Target: DUF1330 domain-containing protein MPKGYIIGHITVNDPEAYKEYIERDTPILLSHGARPIVRGGKAEVLEGETFERHVIFEFDSYEAALAAYNDPDYQEVAEIRRRTADSVILVVEGV

Starting antibody, VH and VL, with residues numbered sequentially along each chain: VH: EVQLQQSGAELVKAGASVKLSCPASGLFGEFDAIHWVKQRPEQGLEWIGRILPQSGTTKFDPKFQGKATITADTSSNTAYLQLSSLTSEDTAVYYCAREEDPLSMYWGQGTTLTVSS VL: DIQMTQSSSSFSVSLGDRVTITCKATEDVKAGLAWYQQKPGSAPRLLISGASFLETGVPSRFSGSGSGKDYTLSITSLQTEDVATYYCQQLYSFPHTFGGGTKLEIK

Co-folded model of the target and the binder:
Amino acid sequence: MPKGYIIGHITVNDPEAYKEYIERDTPILLSHGARPIVRGGKAEVLEGETFERHVIFEFDSYEAALAAYNDPDYQEVAEIRRRTADSVILVVEGV
Amino acid sequence: EVQLQQSGAELVKAGASVKLSCPASGLFGEFDAIHWVKQRPEQGLEWIGRILPQSGTTKFDPKFQGKATITADTSSNTAYLQLSSLTSEDTAVYYCAREEDPLSMYWGQGTTLTVSS
Amino acid sequence: DIQMTQSSSSFSVSLGDRVTITCKATEDVKAGLAWYQQKPGSAPRLLISGASFLETGVPSRFSGSGSGKDYTLSITSLQTEDVATYYCQQLYSFPHTFGGGTKLEIK
Repeated sequence: MPKGYIIGHITVNDPEAYKEYIERDTPILLSHGARPIVRGGKAEVLEGETFERHVIFEFDSYEAALAAYNDPDYQEVAEIRRRTADSVILVVEGV
Repeated sequence: EVQLQQSGAELVKAGASVKLSCPASGLFGEFDAIHWVKQRPEQGLEWIGRILPQSGTTKFDPKFQGKATITADTSSNTAYLQLSSLTSEDTAVYYCAREEDPLSMYWGQGTTLTVSS
Repeated sequence: DIQMTQSSSSFSVSLGDRVTITCKATEDVKAGLAWYQQKPGSAPRLLISGASFLETGVPSRFSGSGSGKDYTLSITSLQTEDVATYYCQQLYSFPHTFGGGTKLEIK
């Protein structure tokens, strides 16, 4: 069964408010079966321009990853991230 | 290995102040937090507040505003809890806990504070 | 403030029992709920985060569940080392309040 992934690329503008987002979003994502595999680890940009922080959450399926993102509770919390960071969030199916 | 080594027991007179220390064994990450928790004898756990050492920002339970001050020194990887105007109600064990990620929390062994008249 | 209530302050239990400890919040905490174990003379130990995520090194006989305002910690096949006091804590909003604790005692 192919896994699903939520991938985030983020540049944090307000660290205290962003910490609150992390605290609130993580339990919601875990309740959908998320497994954090990258959470702001060391990163080096080798080509192009991108964001400073990178996250990858693995799910049992693409549909599970989408369901987590579309959860109304998650979307309410995500407004904190939208106000306090610049980000690109995507869902990707694995092999 | 031991992540947090809290300072030793304190006996302090009512009306005084005390500063408890919580040295951590590694560098603080950007979103690491140090929490302080109070436990009076035969009582439950009471959250005092936290600090994000890298930014210096703090949050407190309103019950501890004016009583507690939390600081951190990133050069020594140490967080501090200062308690002022001590009374017998402040007699308790004080724990620090290091949060490196919402999924991980490592607790110190606690510091016993006894406030004497 | 969100208040956390653990309705039972203690349980008398037998080895091998299935034990369920409950925690009720005054407001929806969106699974922002942790469970801790504390033995006498020791610091608390994190067991469960995010209502259901088992911390590394915690035996699989421990599990957490719940949503909204109502959360549970379950222990299957109770062992002697599980005799302790258990606390819930909500981490959804400040202050990050604890429940009052539930002590397990051997019959």

Every structure and every outcome below was computed, not measured, and the predicted effects on binding could be wrong.

## Trial 1: VH L52F

Here is the read on VH L52F: probably a loss in affinity, so the parent sequence stayed as it was. Leu52 sits in CDR-H2, where it packed against Glu16 and Lys19 on the target's helical face. Phe52 kept both of those contacts, and elsewhere VL Phe53 picked up packing on target Pro36. The contact list therefore does not account for the loss. One possibility is that the bulkier aromatic ring fitted this spot less comfortably than leucine did.

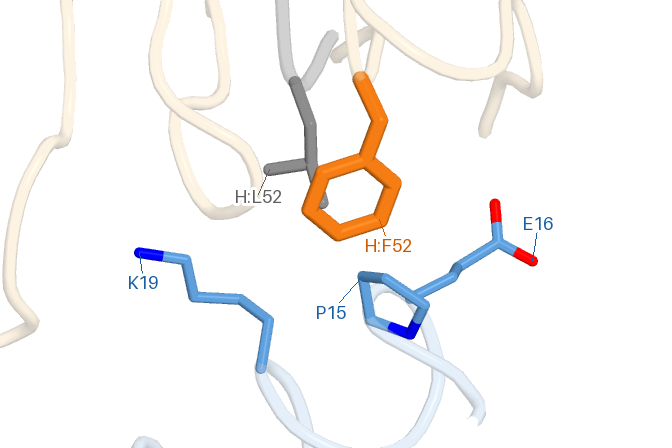
VH L52F in close-up, with the old side chain in gray, the new one in orange and target residues Pro15, Glu16 and Lys19 in blue. Here and below, any dashes link polar atoms that lie close in one sampled model; a bond that most other predictions lack is treated as absent in the text.

## Trial 2: VL Y92F

Predicted affinity class for VL Y92F: unaltered. The swap was not carried forward. Tyr92, in CDR-L3, packed on the target's Arg24 and also held it through a hydrogen bond from the binder's own backbone. In the variant, Phe92 made only loose contact with Arg24, and the backbone bond was gone. Since the prediction did not move, this contact probably contributed little to binding overall.

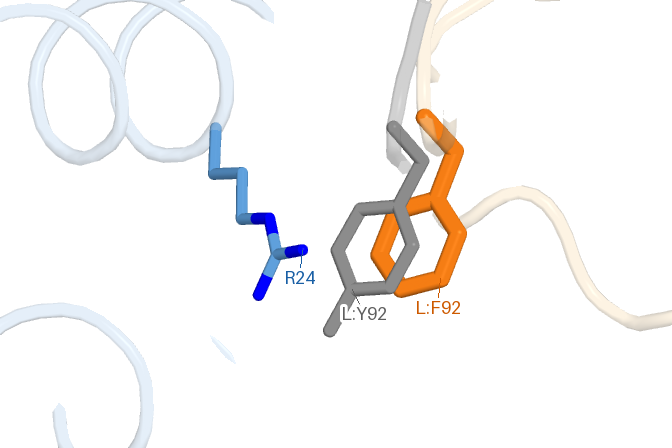
VL Y92F in close-up, with target residue Arg24.

## Trial 3: VH T57V

With VH T57V, the binder was predicted to rank alongside the parent sequence, which was kept. Thr57 lies in CDR-H2 and both packed on target Glu16 and hydrogen-bonded to it. Valine has a similar size but no hydroxyl, so the packing survived and the hydrogen bond did not. The likely inference is that this single polar contact added little, perhaps because VH Arg50 already paired with the same glutamate.

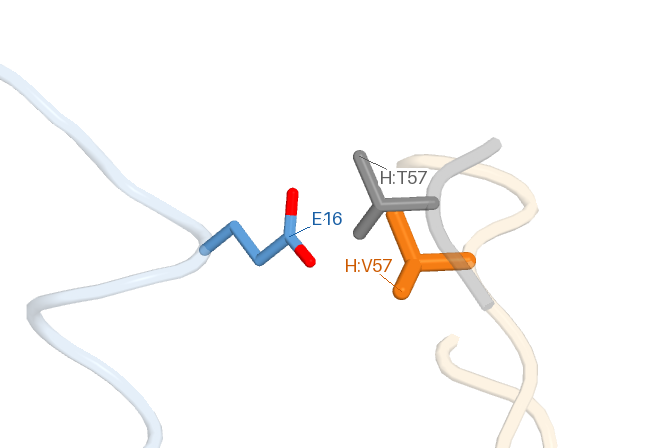
VH T57V in close-up, with target residue Glu16.

## Trial 4: VL L91S

VL L91S was evaluated next, and the resulting binder was predicted to be a tighter one than the parent sequence. The swap was carried forward. Leu91, in CDR-L3, had only grazed target Glu23. Ser91 stayed at the edge of Glu23 and came near Pro27 as well, while VL Ala31 lost its packing on Pro27. These are small changes for a gain, and they explain it only in part. A small polar side chain may simply suit the surroundings of a charged glutamate better than a greasy one.

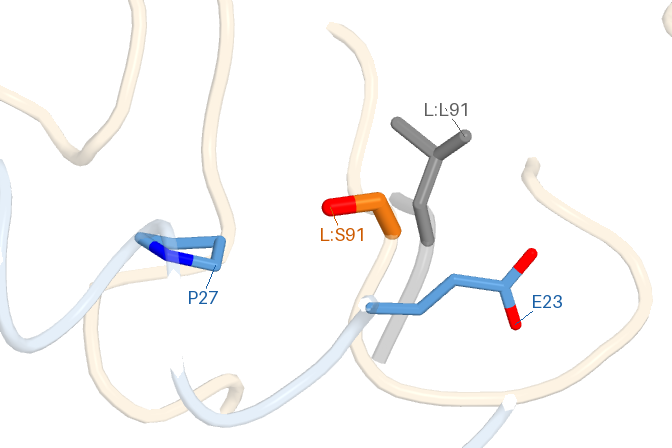
VL L91S in close-up, with target residues Glu23 and Pro27.

## Trial 5: VL F53L

The read on VL F53L, tested in the parent that now carried VL L91S: probably a loss in affinity. The parent sequence was retained. Phe53 is in CDR-L2 and packed on target Leu30, and Leu53 did the same. Other contacts even appeared to improve: VH Arg50 formed a salt bridge with Glu16, and VH Thr57 hydrogen-bonded to that residue. Arg50 also came close to Lys19, which carries the same charge. On balance, the contacts do not explain why this variant was predicted to be weaker.

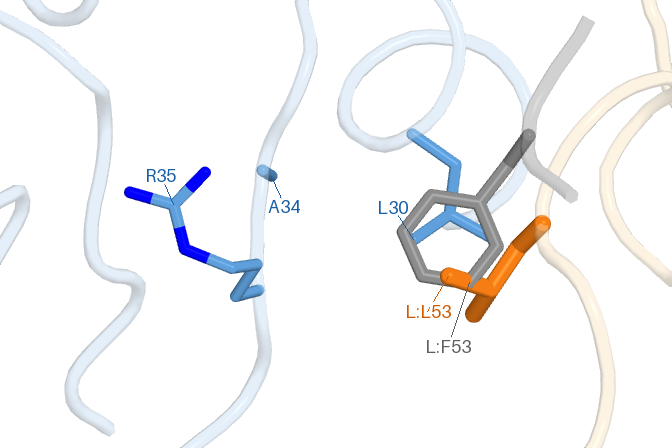
VL F53L in close-up, with target residues Leu30, Ala34 and Arg35.

## Trial 6: VH D101E

Predicted affinity class for VH D101E: improved. This variant became the parent sequence. Asp101, in CDR-H3, packed on target Arg39 and formed salt bridges with Arg39 and Arg53, two basic residues on neighboring strands of the interface. Glu101 kept all of these contacts, and the backbone of VH Pro102 gained a hydrogen bond to Arg39. Glutamate carries the same negative charge on a longer side chain, which may have let it meet the two arginines more easily.

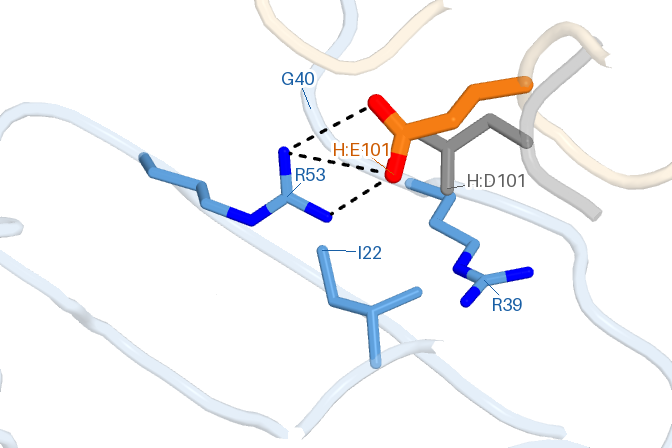
VH D101E in close-up, with target residues Ile22, Arg39, Gly40 and Arg53.

## Trial 7: VL F53E + VL Y92F

With VL F53E and VL Y92F together, the binder was predicted to rank far below the parent sequence, which was left unchanged. Glu53 still packed on target Leu30, and Phe92 kept both its packing on Arg24 and the backbone hydrogen bond. The damage showed up in CDR-H3 instead: VH Glu101 lost its salt bridge with Arg39, the backbone of VH Pro102 lost its hydrogen bond to Arg39, and VH Leu103 came away from Pro36. Y92F alone had made no predicted difference in an earlier parent, so suspicion falls on F53E, where a charge was placed beside a greasy leucine. F53E was never tested alone, however.

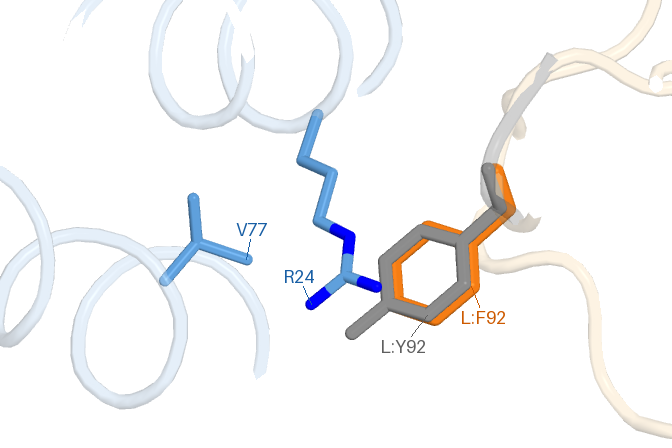
The VL Y92F half of the double variant in close-up, with target residues Arg24 and Val77.

## Trial 8: VL F94N

VL F94N was evaluated, and the resulting binder was predicted to be about as tight as the parent sequence. The swap was not adopted. Phe94, in CDR-L3, packed on target Glu20. Asn94 gave up that packing for loose contact with Glu20 and Glu23. An aromatic ring resting on a charged side chain probably earned little here, so a smaller polar group could replace it without visible cost.

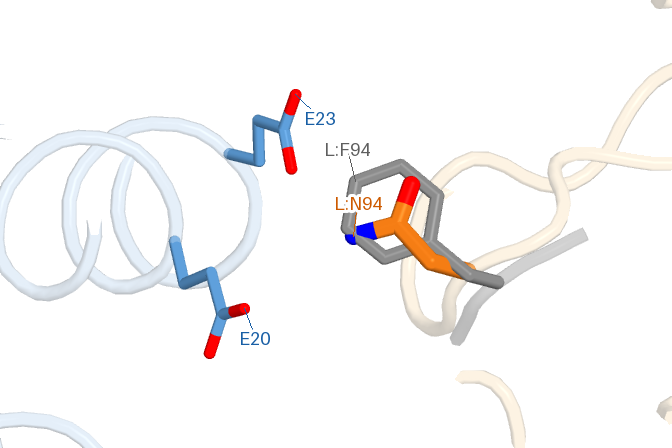
VL F94N in close-up, with target residues Glu20 and Glu23.

## Trial 9: VH Q54E + VL F53A

The read on VH Q54E combined with VL F53A: probably a gain in affinity. Both swaps were carried forward. Position 54 in CDR-H2 made no steady contact with the target, either as glutamine or as glutamate. In CDR-L2, Ala53 still packed on target Leu30, as Phe53 had. Neither change in contacts explains the gain, and because the two swaps were made together, it cannot be assigned to either one.

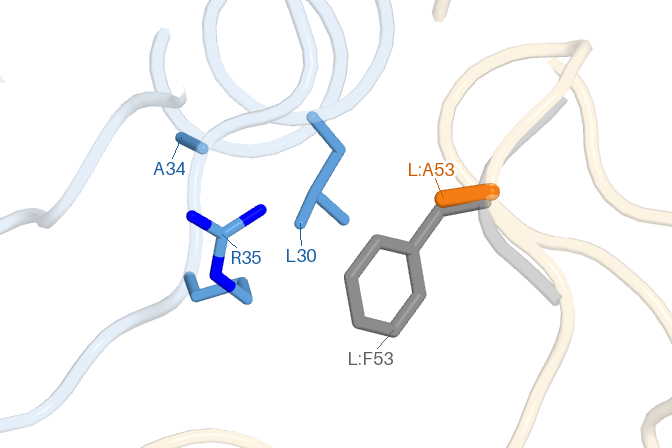
The VL F53A half of the double variant in close-up, with target residues Leu30, Ala34 and Arg35.

## Trial 10: VL G32L + VL F94Y

Predicted affinity class for VL G32L with VL F94Y: severely compromised. The parent sequence did not change. Gly32, in CDR-L1, had only brushed target Pro27, whereas Leu32 packed on both Arg24 and Pro27. Tyr94 exchanged the packing on Glu20 for a hydrogen bond to Glu23. Despite these local gains, VH Arg50 lost its salt bridge with Glu23, VH Lys59 lost its salt bridge with Glu20, and the Pro102 backbone lost its hydrogen bond to Arg39. The added bulk may have pushed the binder away from its charged contacts, though the pair does not show which swap was responsible.

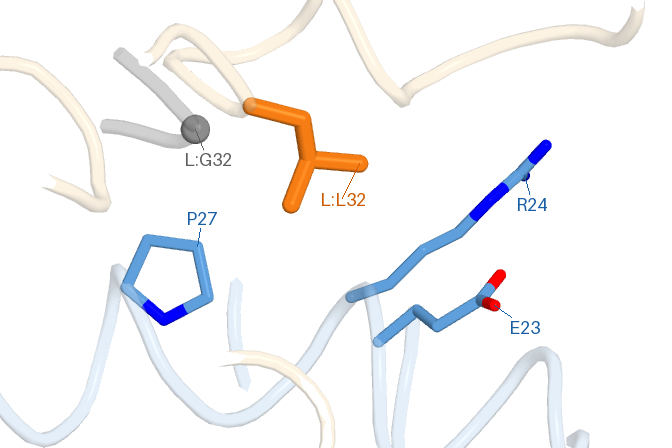
The VL G32L half of the double variant in close-up, with target residues Glu23, Arg24 and Pro27.

## Trial 11: VH P102I + VL G32L

With VH P102I and VL G32L together, the binder was predicted to rank far below the parent sequence, which was kept. Pro102, in CDR-H3, packed on target Pro36 and Arg39 and hydrogen-bonded to Arg39 through its backbone. Ile102 packed on Glu23 and Thr26 instead. Leu32 again packed on Arg24 and Pro27, and again the salt bridges from VH Arg50 to Glu23 and from VH Lys59 to Glu20 were lost. VH Glu101 did gain packing on Ile22 and a backbone hydrogen bond to Arg39. G32L was common to this pair and the previous one, which makes it a suspect, but neither pair isolates it.

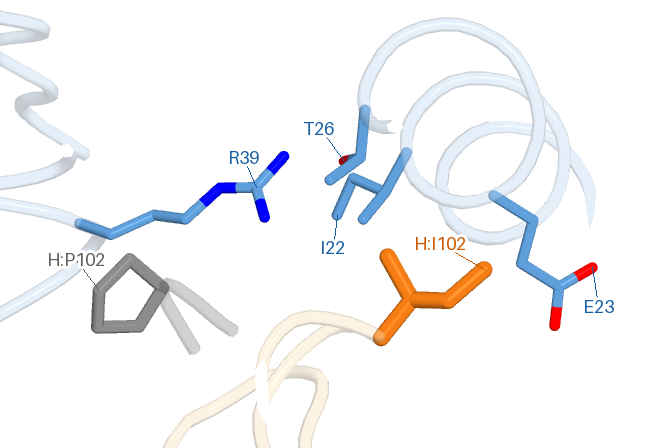
The VH P102I half of the double variant in close-up, with the old binder laid onto the new pose and target residues Ile22, Glu23, Thr26 and Arg39.

## Trial 12: VH L103N

VH L103N was evaluated, and the resulting binder was predicted to be about as tight as the parent sequence, which remained in place. Leu103, in CDR-H3, packed on target Leu30 and Pro36. Asn103 touched those two residues and Thr26 only lightly. Replacing an apolar side chain with a polar one beside apolar neighbors might have been expected to cost something. That no cost was predicted suggests this packing was not a major contributor.

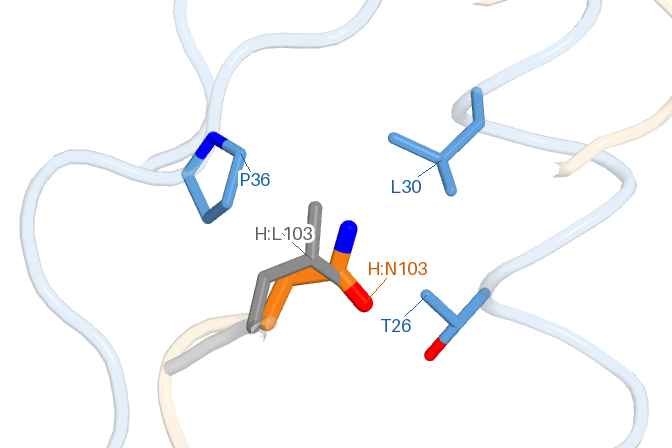
VH L103N in close-up, with target residues Thr26, Leu30 and Pro36.

## Trial 13: VH E30V

The read on VH E30V: probably no real difference, and the parent sequence stood. Glu30, in CDR-H1, made only glancing contact with target Pro15, and Val30 did likewise. The swap removed a negative charge, but no charged partner was in contact with it, so little was probably at stake.

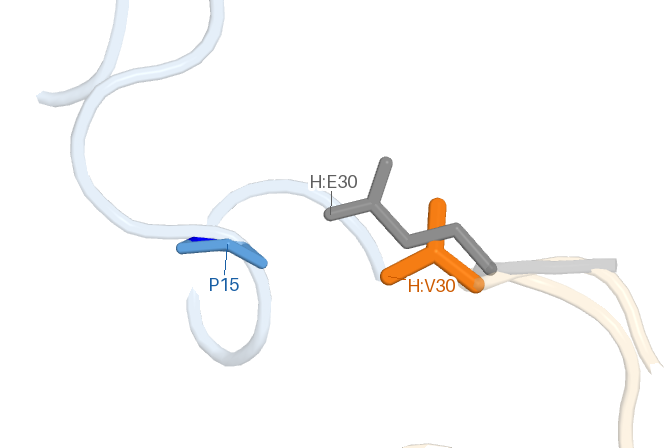
VH E30V in close-up, with target residue Pro15.

## Trial 14: VL S52G

Predicted affinity class for VL S52G: unaltered. The swap was not carried forward. Ser52, in CDR-L2, lightly touched target Leu30 and Ser31, and Gly52, with no side chain to offer, made no steady contact at all. The original contact was probably too slight for its loss to register.

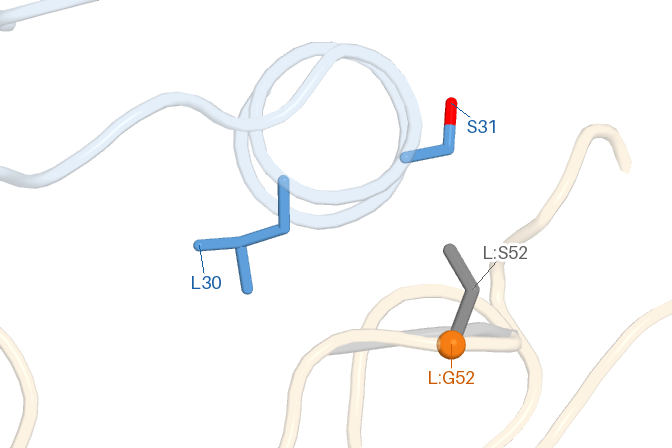
VL S52G in close-up, with target residues Leu30 and Ser31.

## Trial 15: VL Y92K

With VL Y92K, the binder was predicted to rank alongside the parent sequence, which was retained. Tyr92 had packed on target Arg24 and hydrogen-bonded to it through its backbone. Lys92 lost both contacts and placed a second positive charge near that arginine. Elsewhere, VL Asp28 was no longer close to the like-charged Asp73. The relief of that repulsion may have offset the new one, but the contacts do not settle the point.

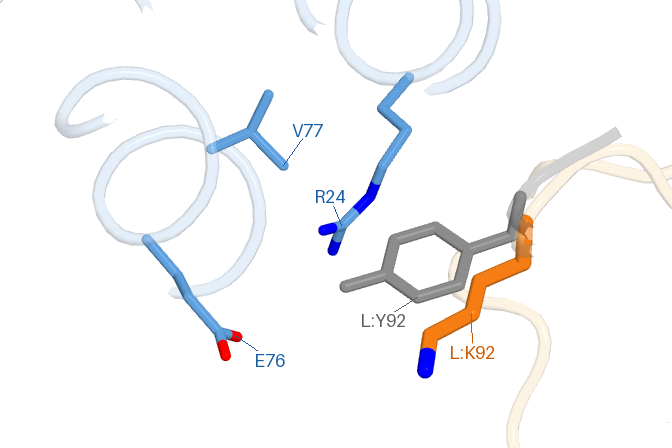
VL Y92K in close-up, with target residues Arg24, Glu76 and Val77.

## Trial 16: VH R50S + VH E101M

VH R50S and VH E101M were evaluated together, and the resulting binder was predicted to be far looser than the parent sequence, which was kept. Arg50, in CDR-H2, had formed salt bridges with target Glu16 and Glu23, while Ser50 made no steady contact. In CDR-H3, Met101 packed on Ile22 and Arg39 but could not replace the salt bridges of Glu101 with Arg39 and Arg53. Losing charge pairs at both ends is a plausible cause, though the shares of the two swaps cannot be separated.

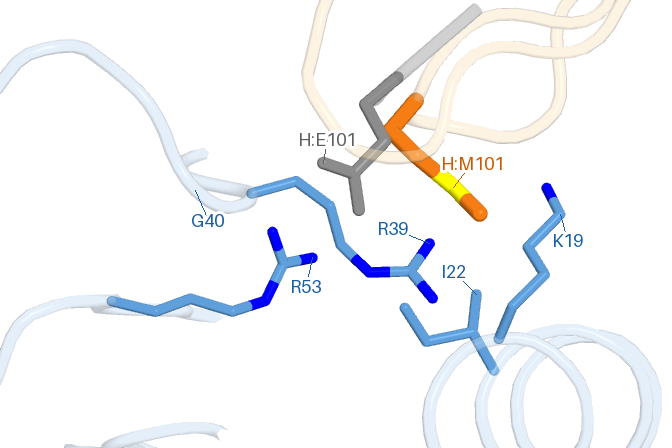
The VH E101M half of the double variant in close-up, with target residues Lys19, Ile22, Arg39, Gly40 and Arg53.

## Trial 17: VH E99Y

The read on VH E99Y: probably no real difference, so the swap was not adopted. Glu99, in CDR-H3, formed a salt bridge with target Lys19 but also sat near Glu23, which has the same charge. Tyr99 gave up the salt bridge and hydrogen-bonded to Arg39 instead. Losing an attraction and a repulsion together, with a new polar contact in return, may have left the balance about even.

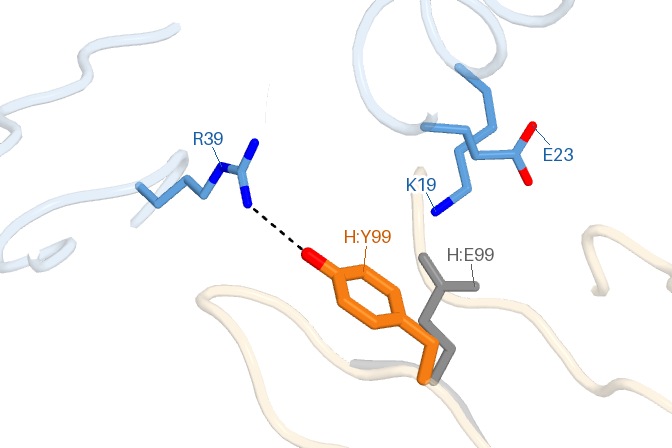
VH E99Y in close-up, with target residues Lys19, Glu23 and Arg39.

## Trial 18: VH E101N

Predicted affinity class for VH E101N: compromised. The parent sequence was unchanged. Glu101 packed on target Arg39 and formed salt bridges with Arg39 and Arg53, but Asn101 made only light contact with Arg39. VH Pro102 also shifted, losing its packing on Pro36 and its backbone hydrogen bond to Arg39 while gaining packing on Ile22. Asparagine is polar but uncharged, so the loss of charge pairing with the arginines is the likely reason.

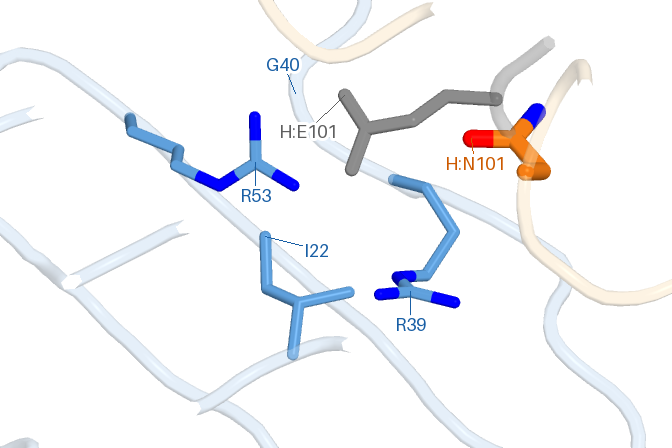
VH E101N in close-up, with target residues Ile22, Arg39, Gly40 and Arg53.

## Overall best design

The best design combined VL L91S, VH D101E, VH Q54E and VL F53A, and was predicted to bind far better than the starting antibody: VH: EVQLQQSGAELVKAGASVKLSCPASGLFGEFDAIHWVKQRPEQGLEWIGRILPESGTTKFDPKFQGKATITADTSSNTAYLQLSSLTSEDTAVYYCAREEEPLSMYWGQGTTLTVSS VL: DIQMTQSSSSFSVSLGDRVTITCKATEDVKAGLAWYQQKPGSAPRLLISGASALETGVPSRFSGSGSGKDYTLSITSLQTEDVATYYCQQSYSFPHTFGGGTKLEIK

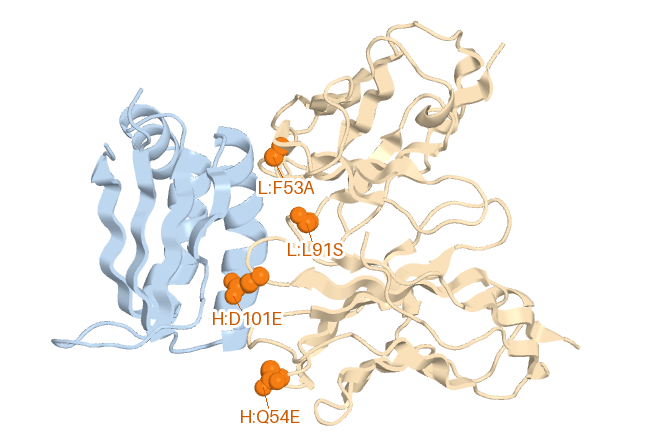
The whole final complex, with the target in pale blue, the binder in pale orange and the side chains that differ from the start as orange spheres.

## What this target wants from a binder

The predictions favored a binder that answers the target's charges. The clearest case was VH position 101, facing Arg39 and Arg53: glutamate was preferred to aspartate, and uncharged asparagine was worse. Methionine there also appeared in a much weaker variant, but alongside R50S. VH Arg50 met Glu16 and Glu23, and keeping a positive charge there looks prudent, though its removal was never tested alone. VH Phe31, VH Lys59 and VL Lys30 also made contacts in the final model, but were never varied. Not every charge pair mattered, since VH Glu99 could become tyrosine without predicted cost.

In VL, serine was favored over leucine at position 91. Position 53, beside Leu30, was sensitive: leucine was worse than phenylalanine, glutamate appeared in a much weaker pair, and alanine appeared in a better one. Leucine at VL 32 is best avoided for now, as both pairs containing it fell far behind. Phenylalanine at VH 52 was also disfavored.

Other positions were forgiving in the swaps tried: VH 30, 57 and 103, and VL 52 and 92. VL 94 accepted asparagine, while tyrosine there was seen only in a failing pair. These positions offer room for change, while the acidic group at VH 101 is the feature the predictions most clearly favored keeping.